# Side-chain requirements for a nanobody against a Verrucomicrobiota DhaL domain

A surface that mixes hydrophobic and polar groups poses a double problem: a binder must cover the former without leaving the latter stripped of water and short of partners. The site considered here, on a DhaL domain-containing protein from Verrucomicrobiota, is of this kind. Its helices and loops place phenylalanine, methionine and leucine among hydroxyl groups, lysines and exposed backbone.

Target sequence: MNLNLENLKKMFSAATAEISARENELSALDAVCGDGDHGSAVKGAMRAANDAVSKASNLKDAFFDAGFAAMSHSNGSTSTLFGSFFMGISDGIKAGAQELGGEELETAFESGLSSLRSNTKADVGDKTLMDALVPAVAAMRGSKSVESAFSAAAEAAEKGAKSTECLAAKFGRAKNLGEKSVGSLDAGAVSISIIFREFEKALKE

Starting nanobody: QLQLVESGGGLVQAGGSMRLSCAASRNIAGMLMGWHRQAPGKQRELVAKIYQTRTYYADSVKGRFTISRDNTKNTVYLQMNSLKVEDTAVYYCAADDFEWMEEYWGQGTQVTVSS

All structures and effects described here are predictions from modelling, and none has been checked by experiment. Residues are numbered sequentially along each chain, without an antibody numbering scheme. Every mutation is in the nanobody, and each variant is compared with the parent sequence, meaning the best design up to that point.

1. M101E alters a CDR3 methionine that lies against target S77, L81, T128 and F171, with a hydrogen bond from its backbone to S77. Predicted binding is far weaker, and the starting sequence remains the parent. The variant cannot be placed reliably on the target, probably because a carboxylate is costly to bury among these largely nonpolar neighbours.

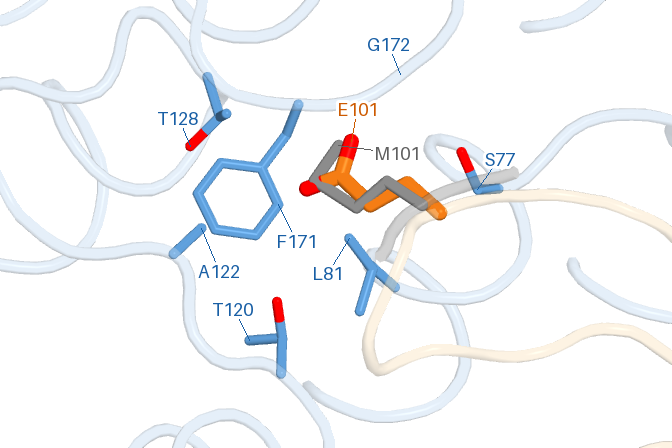
M101E near target S77, L81, T128 and F171, with the old side chain in gray, the new one in orange and target residues in blue. Throughout, dashed lines are the polar contacts of just the one model drawn; the discussion ignores those that don't recur across predictions.

2. M101I replaces the same methionine, in its pocket of target S77, L81, T128 and F171, with a branched hydrocarbon. This mutation is expected to enhance affinity and is carried forward. Isoleucine touches the same residues; the backbone hydrogen bond is lost, while binder D96 gains one to target S77. A stiffer hydrophobic side chain may fill the pocket with less loss of conformational freedom.

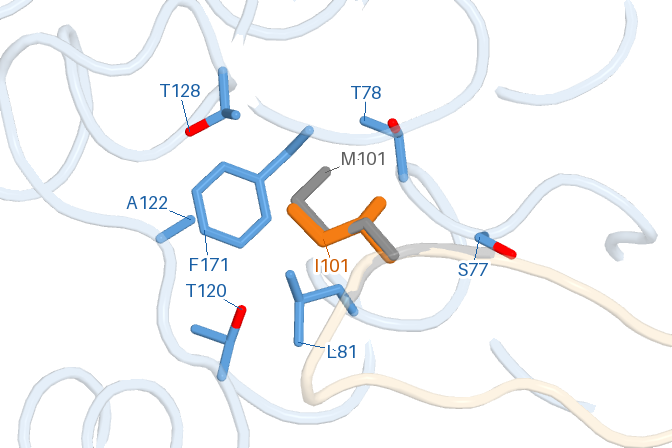
M101I among target S77, L81, T128 and F171.

3. E99K reverses the charge of a CDR3 residue that forms a salt bridge with target K121 and uses its backbone to hydrogen-bond with N119, T120 and K121. The variant scores below the parent sequence. These backbone bonds persist, but the lysine now sits near target K121, and binder E102 loses a backbone bond to target S77. Exchanging attraction for repulsion is the likely cost.

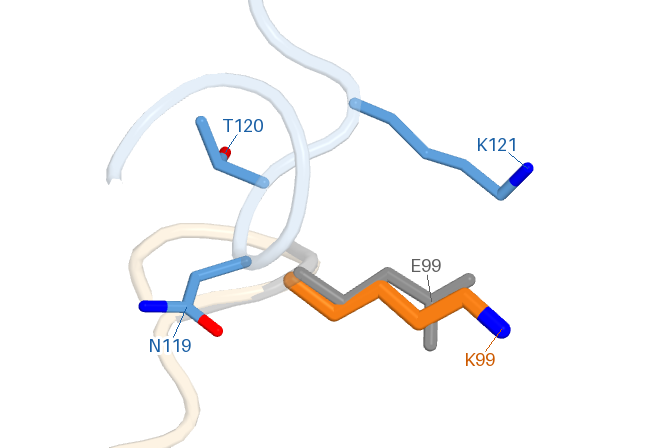
E99K beside target N119, T120 and K121.

4. F98N puts a small amide in place of a CDR3 phenylalanine that contacts target M71, T80, L81 and N119 and bonds to T120 through its backbone. The mutation is predicted to destabilize the complex greatly and is discarded. No dependable binding geometry emerges, plausibly because asparagine is too short and polar to cover this helical surface.

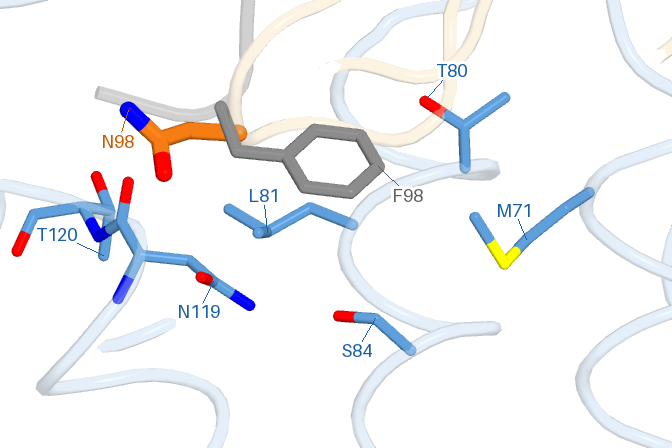
F98N laid onto the parent's pose, with target M71, T80, L81 and N119.

5. D96Y introduces an aromatic ring where the CDR3 aspartate hydrogen-bonds to target S77. Predicted binding is essentially unchanged, so the parent keeps D96. Tyrosine only grazes target T80; binder K49 gains a bond to the backbone of target S72, while binder E102 loses its bond to S77. Either these changes offset one another or the aspartate's bond contributes little.

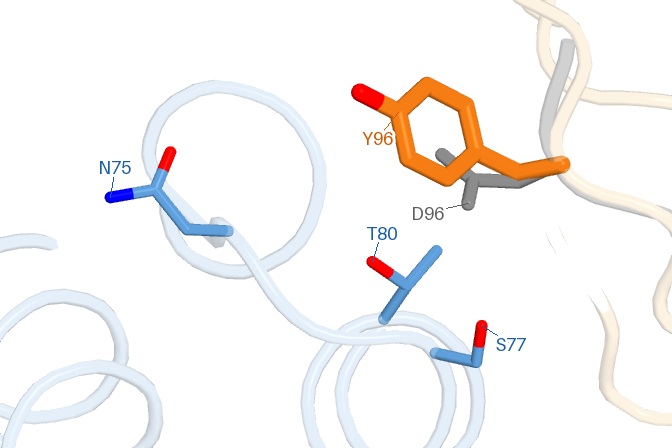
D96Y with target N75, S77 and T80.

6. F98Y adds a hydroxyl to the ring that rests against target M71, T80, L81 and N119. The predicted effect is strongly negative, and phenylalanine stays. The modelled complex is too uncertain for contacts to explain the result. The hydroxyl may be hard to accommodate in this particular parent sequence.

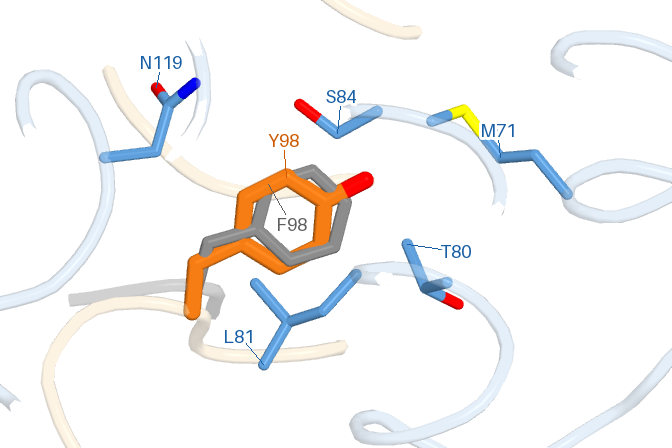
F98Y near target M71, T80, L81, S84 and N119.

7. K49Y changes a CDR2 lysine that touches target S72 and hydrogen-bonds to the backbone of M71 and S74. The mutation is expected to reduce affinity and is not retained. The position of the variant on the target is uncertain, but a broad, rigid ring may fit poorly so close to the target backbone.

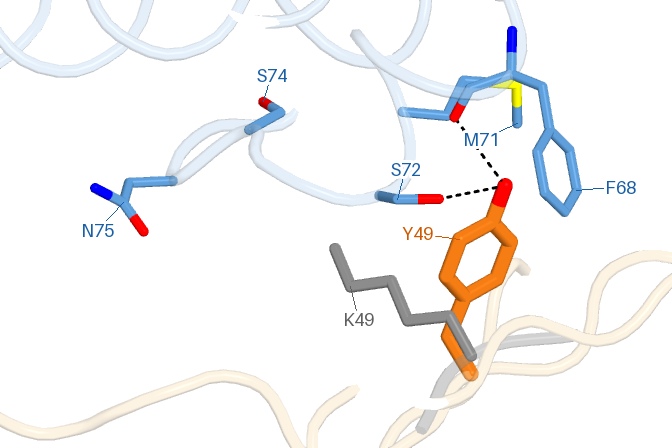
K49Y with target F68, M71, S72 and S74.

8. I101T keeps a branched side chain in the pocket of target S77, L81, T128 and F171, but shortens it and adds a hydroxyl. This variant scores far below the parent sequence and has no reliable placement. Taken with the glutamate and methionine results, this suggests that the pocket needs nonpolar bulk, for which branching alone is no substitute.

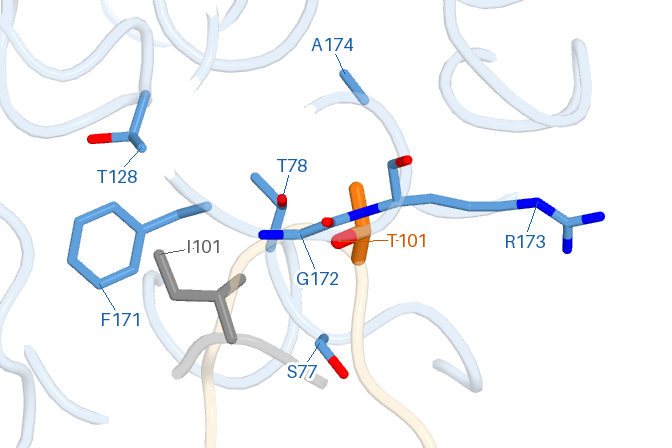
I101T superimposed on the parent's pose, near target S77, T78, T128 and F171.

9. E102D shortens a CDR3 acid that pairs with target K175 and makes a hydrogen bond from its backbone to S77. The predicted effect is about neutral, and glutamate is kept. Aspartate preserves both interactions, although binder E103 now approaches the similarly charged target D35. The flexible K175 can presumably reach a carboxylate at either length.

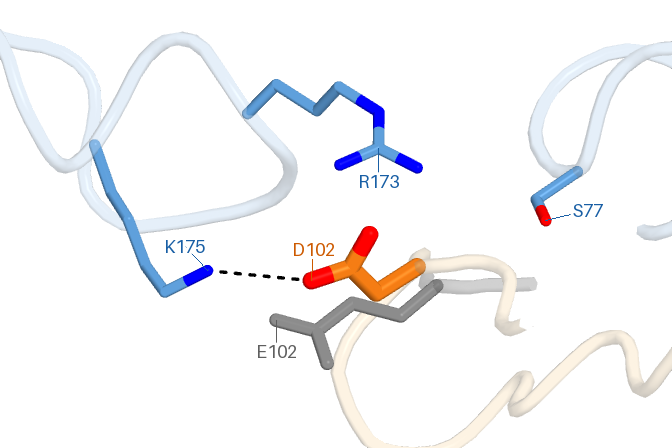
E102D beside target S77, R173 and K175.

10. E99D applies the same shortening to the glutamate that pairs with target K121 and bonds through its backbone to N119, T120 and K121. Predicted binding is much weaker, leaving the parent unchanged. No well-defined complex is obtained. Charge alone is evidently insufficient, and since lysine preserves the backbone bonds here, aspartate may disturb the local loop conformation by holding its carboxylate close to the main chain.

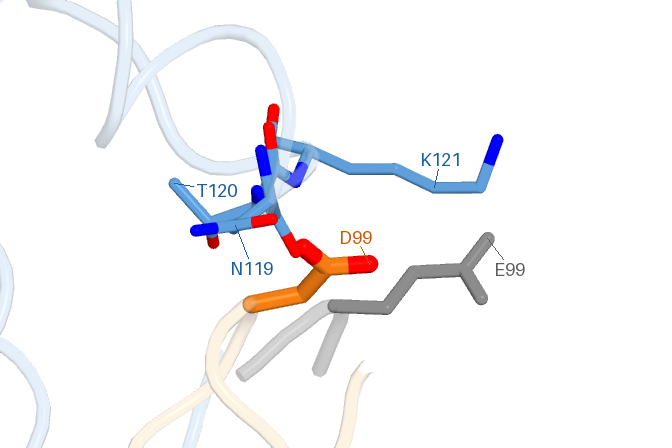
E99D laid onto the parent's pose, with target N119, T120 and K121.

11. K49I removes the amine that bonds to the backbone of target M71 and S74, from a side chain that also touches S72. The variant scores about level with the parent sequence, which retains lysine. Isoleucine contacts target F68 and S72, and binder L46 also reaches S72. Nonpolar contact seems to compensate for the lost hydrogen bonds, perhaps because isoleucine is more compact than tyrosine.

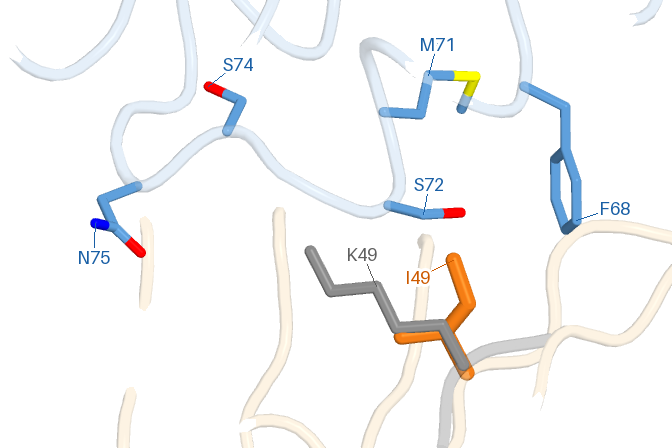
K49I near target F68, M71, S72 and S74.

12. R54H exchanges a CDR2 arginine that lies across target F64 and F68 and forms a salt bridge with D65. The mutation is predicted to stabilize the complex greatly, and it joins M101I in the parent sequence. Histidine keeps both aromatic contacts but gives up the salt bridge, so the contacts alone do not explain the gain. A compact ring may suit the phenylalanines better than a long, charged chain that must be ordered and partly dehydrated.

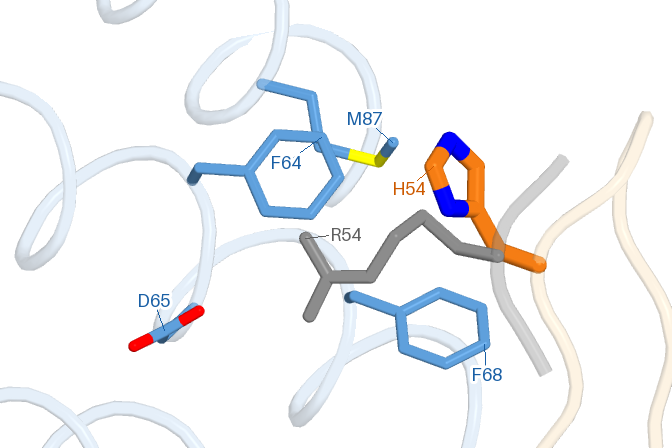
R54H with target F64, D65, F68 and M87.

13. E99K, now in the H54 parent, again replaces the salt-bridge partner of target K121. The predicted effect is negative, and E99 stays. As before, the backbone bonds to target N119, T120 and K121 survive while like charges are brought together. Agreement between the two backgrounds supports an electrostatic explanation.

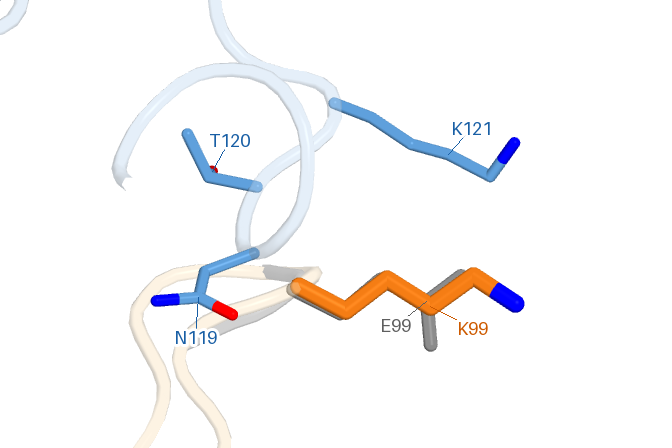
E99K in the H54 background, beside target N119, T120 and K121.

14. Y56A truncates a CDR2 tyrosine that contacts target F68, S72 and H73 and hydrogen-bonds to H73. This is expected to reduce affinity sharply, so tyrosine is retained. Alanine reaches only F68. In CDR3, W100 loses its backbone bond to target G172, and E102 loses its interactions with target S77 and G172, although F98 gains contact with target S84. The tyrosine may therefore help orient the whole nanobody as well as covering its own patch.

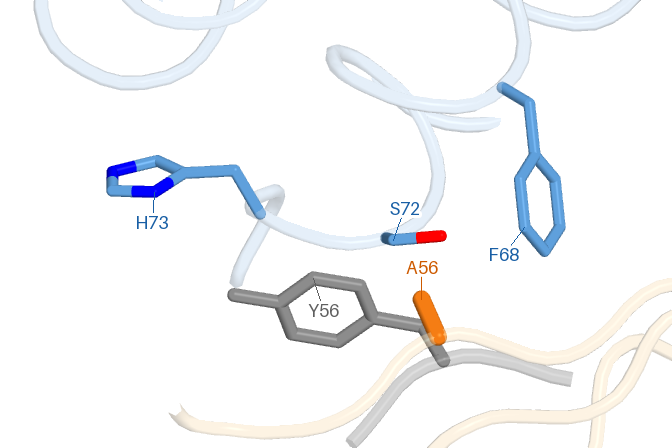
Y56A near target F68, S72 and H73.

15. F98Y adds the ring hydroxyl in the H54 parent, where phenylalanine still meets target M71, T80, L81 and N119. Predicted binding is about the same, and the mutation is not adopted. Tyrosine keeps these contacts, touches target S77 and hydrogen-bonds to T80, as binder D96 now also does. The contrast with variant 6 suggests that H54 secures the complex enough to accommodate the hydroxyl, which brings no net benefit in either background.

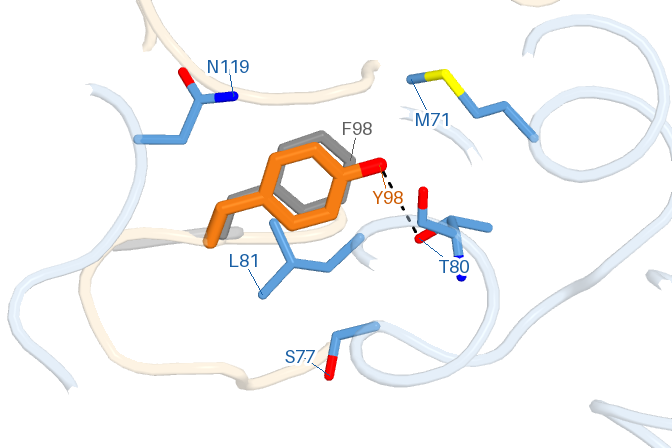
F98Y in the H54 background, with target M71, S77, T80, L81 and N119.

16. F98M substitutes a flexible thioether for the ring that contacts target M71, T80, L81 and N119. The variant scores above the parent sequence and replaces it. Methionine trades target M71 for S84, keeping the other contacts and its backbone bond to T120. Binder D96 gains a hydrogen bond to target T80, and binder E103 meets target G76 and bonds to the S77 backbone, while binder E102 loses contact with target G172. A pliable nonpolar side chain may let CDR3 settle more favorably against the helix.

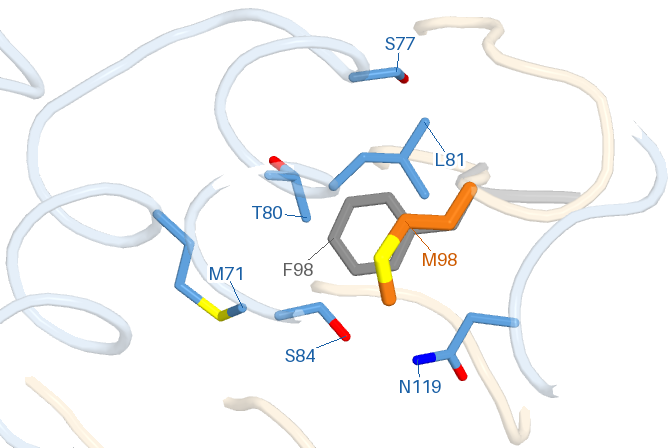
F98M among target M71, T80, L81, S84 and N119.

The best design overall is R54H/F98M/M101I. Its predicted binding is far stronger than that of the starting nanobody, and its interface is modelled with confidence.

Final nanobody: QLQLVESGGGLVQAGGSMRLSCAASRNIAGMLMGWHRQAPGKQRELVAKIYQTHTYYADSVKGRFTISRDNTKNTVYLQMNSLKVEDTAVYYCAADDMEWIEEYWGQGTQVTVSS

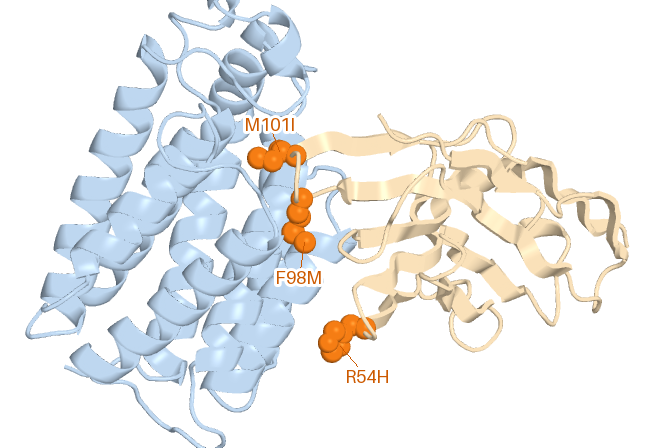
The final complex, with the target in pale blue, the nanobody in pale orange and the side chains of R54H/F98M/M101I as orange spheres.

The predictions favor a binder with nonpolar CDR3 anchors around target L81: methionine at position 98, and isoleucine at position 101, where it also meets target T128 and F171. Small polar or charged replacements at these anchors are strongly disfavored wherever tried, and tyrosine at 98 is at best neutral. Between them, position 99 favors glutamate opposite target K121, with both lysine and aspartate to be avoided.

In CDR2, the predictions favor rings around target F68. Histidine at 54 gives the largest predicted gain despite the loss of a salt bridge, and the tyrosine at 56 should not be cut back to alanine. Other binder positions allow more latitude: 102 accepts either acid opposite target K175, 96 accepts aspartate or tyrosine, and 49 accepts lysine or isoleucine, though not tyrosine. Across this site, the predicted improvements come from reshaping side chains that already lie against hydrophobic target residues, while keeping the backbone hydrogen bonds that join CDR3 to target N119, T120 and K121.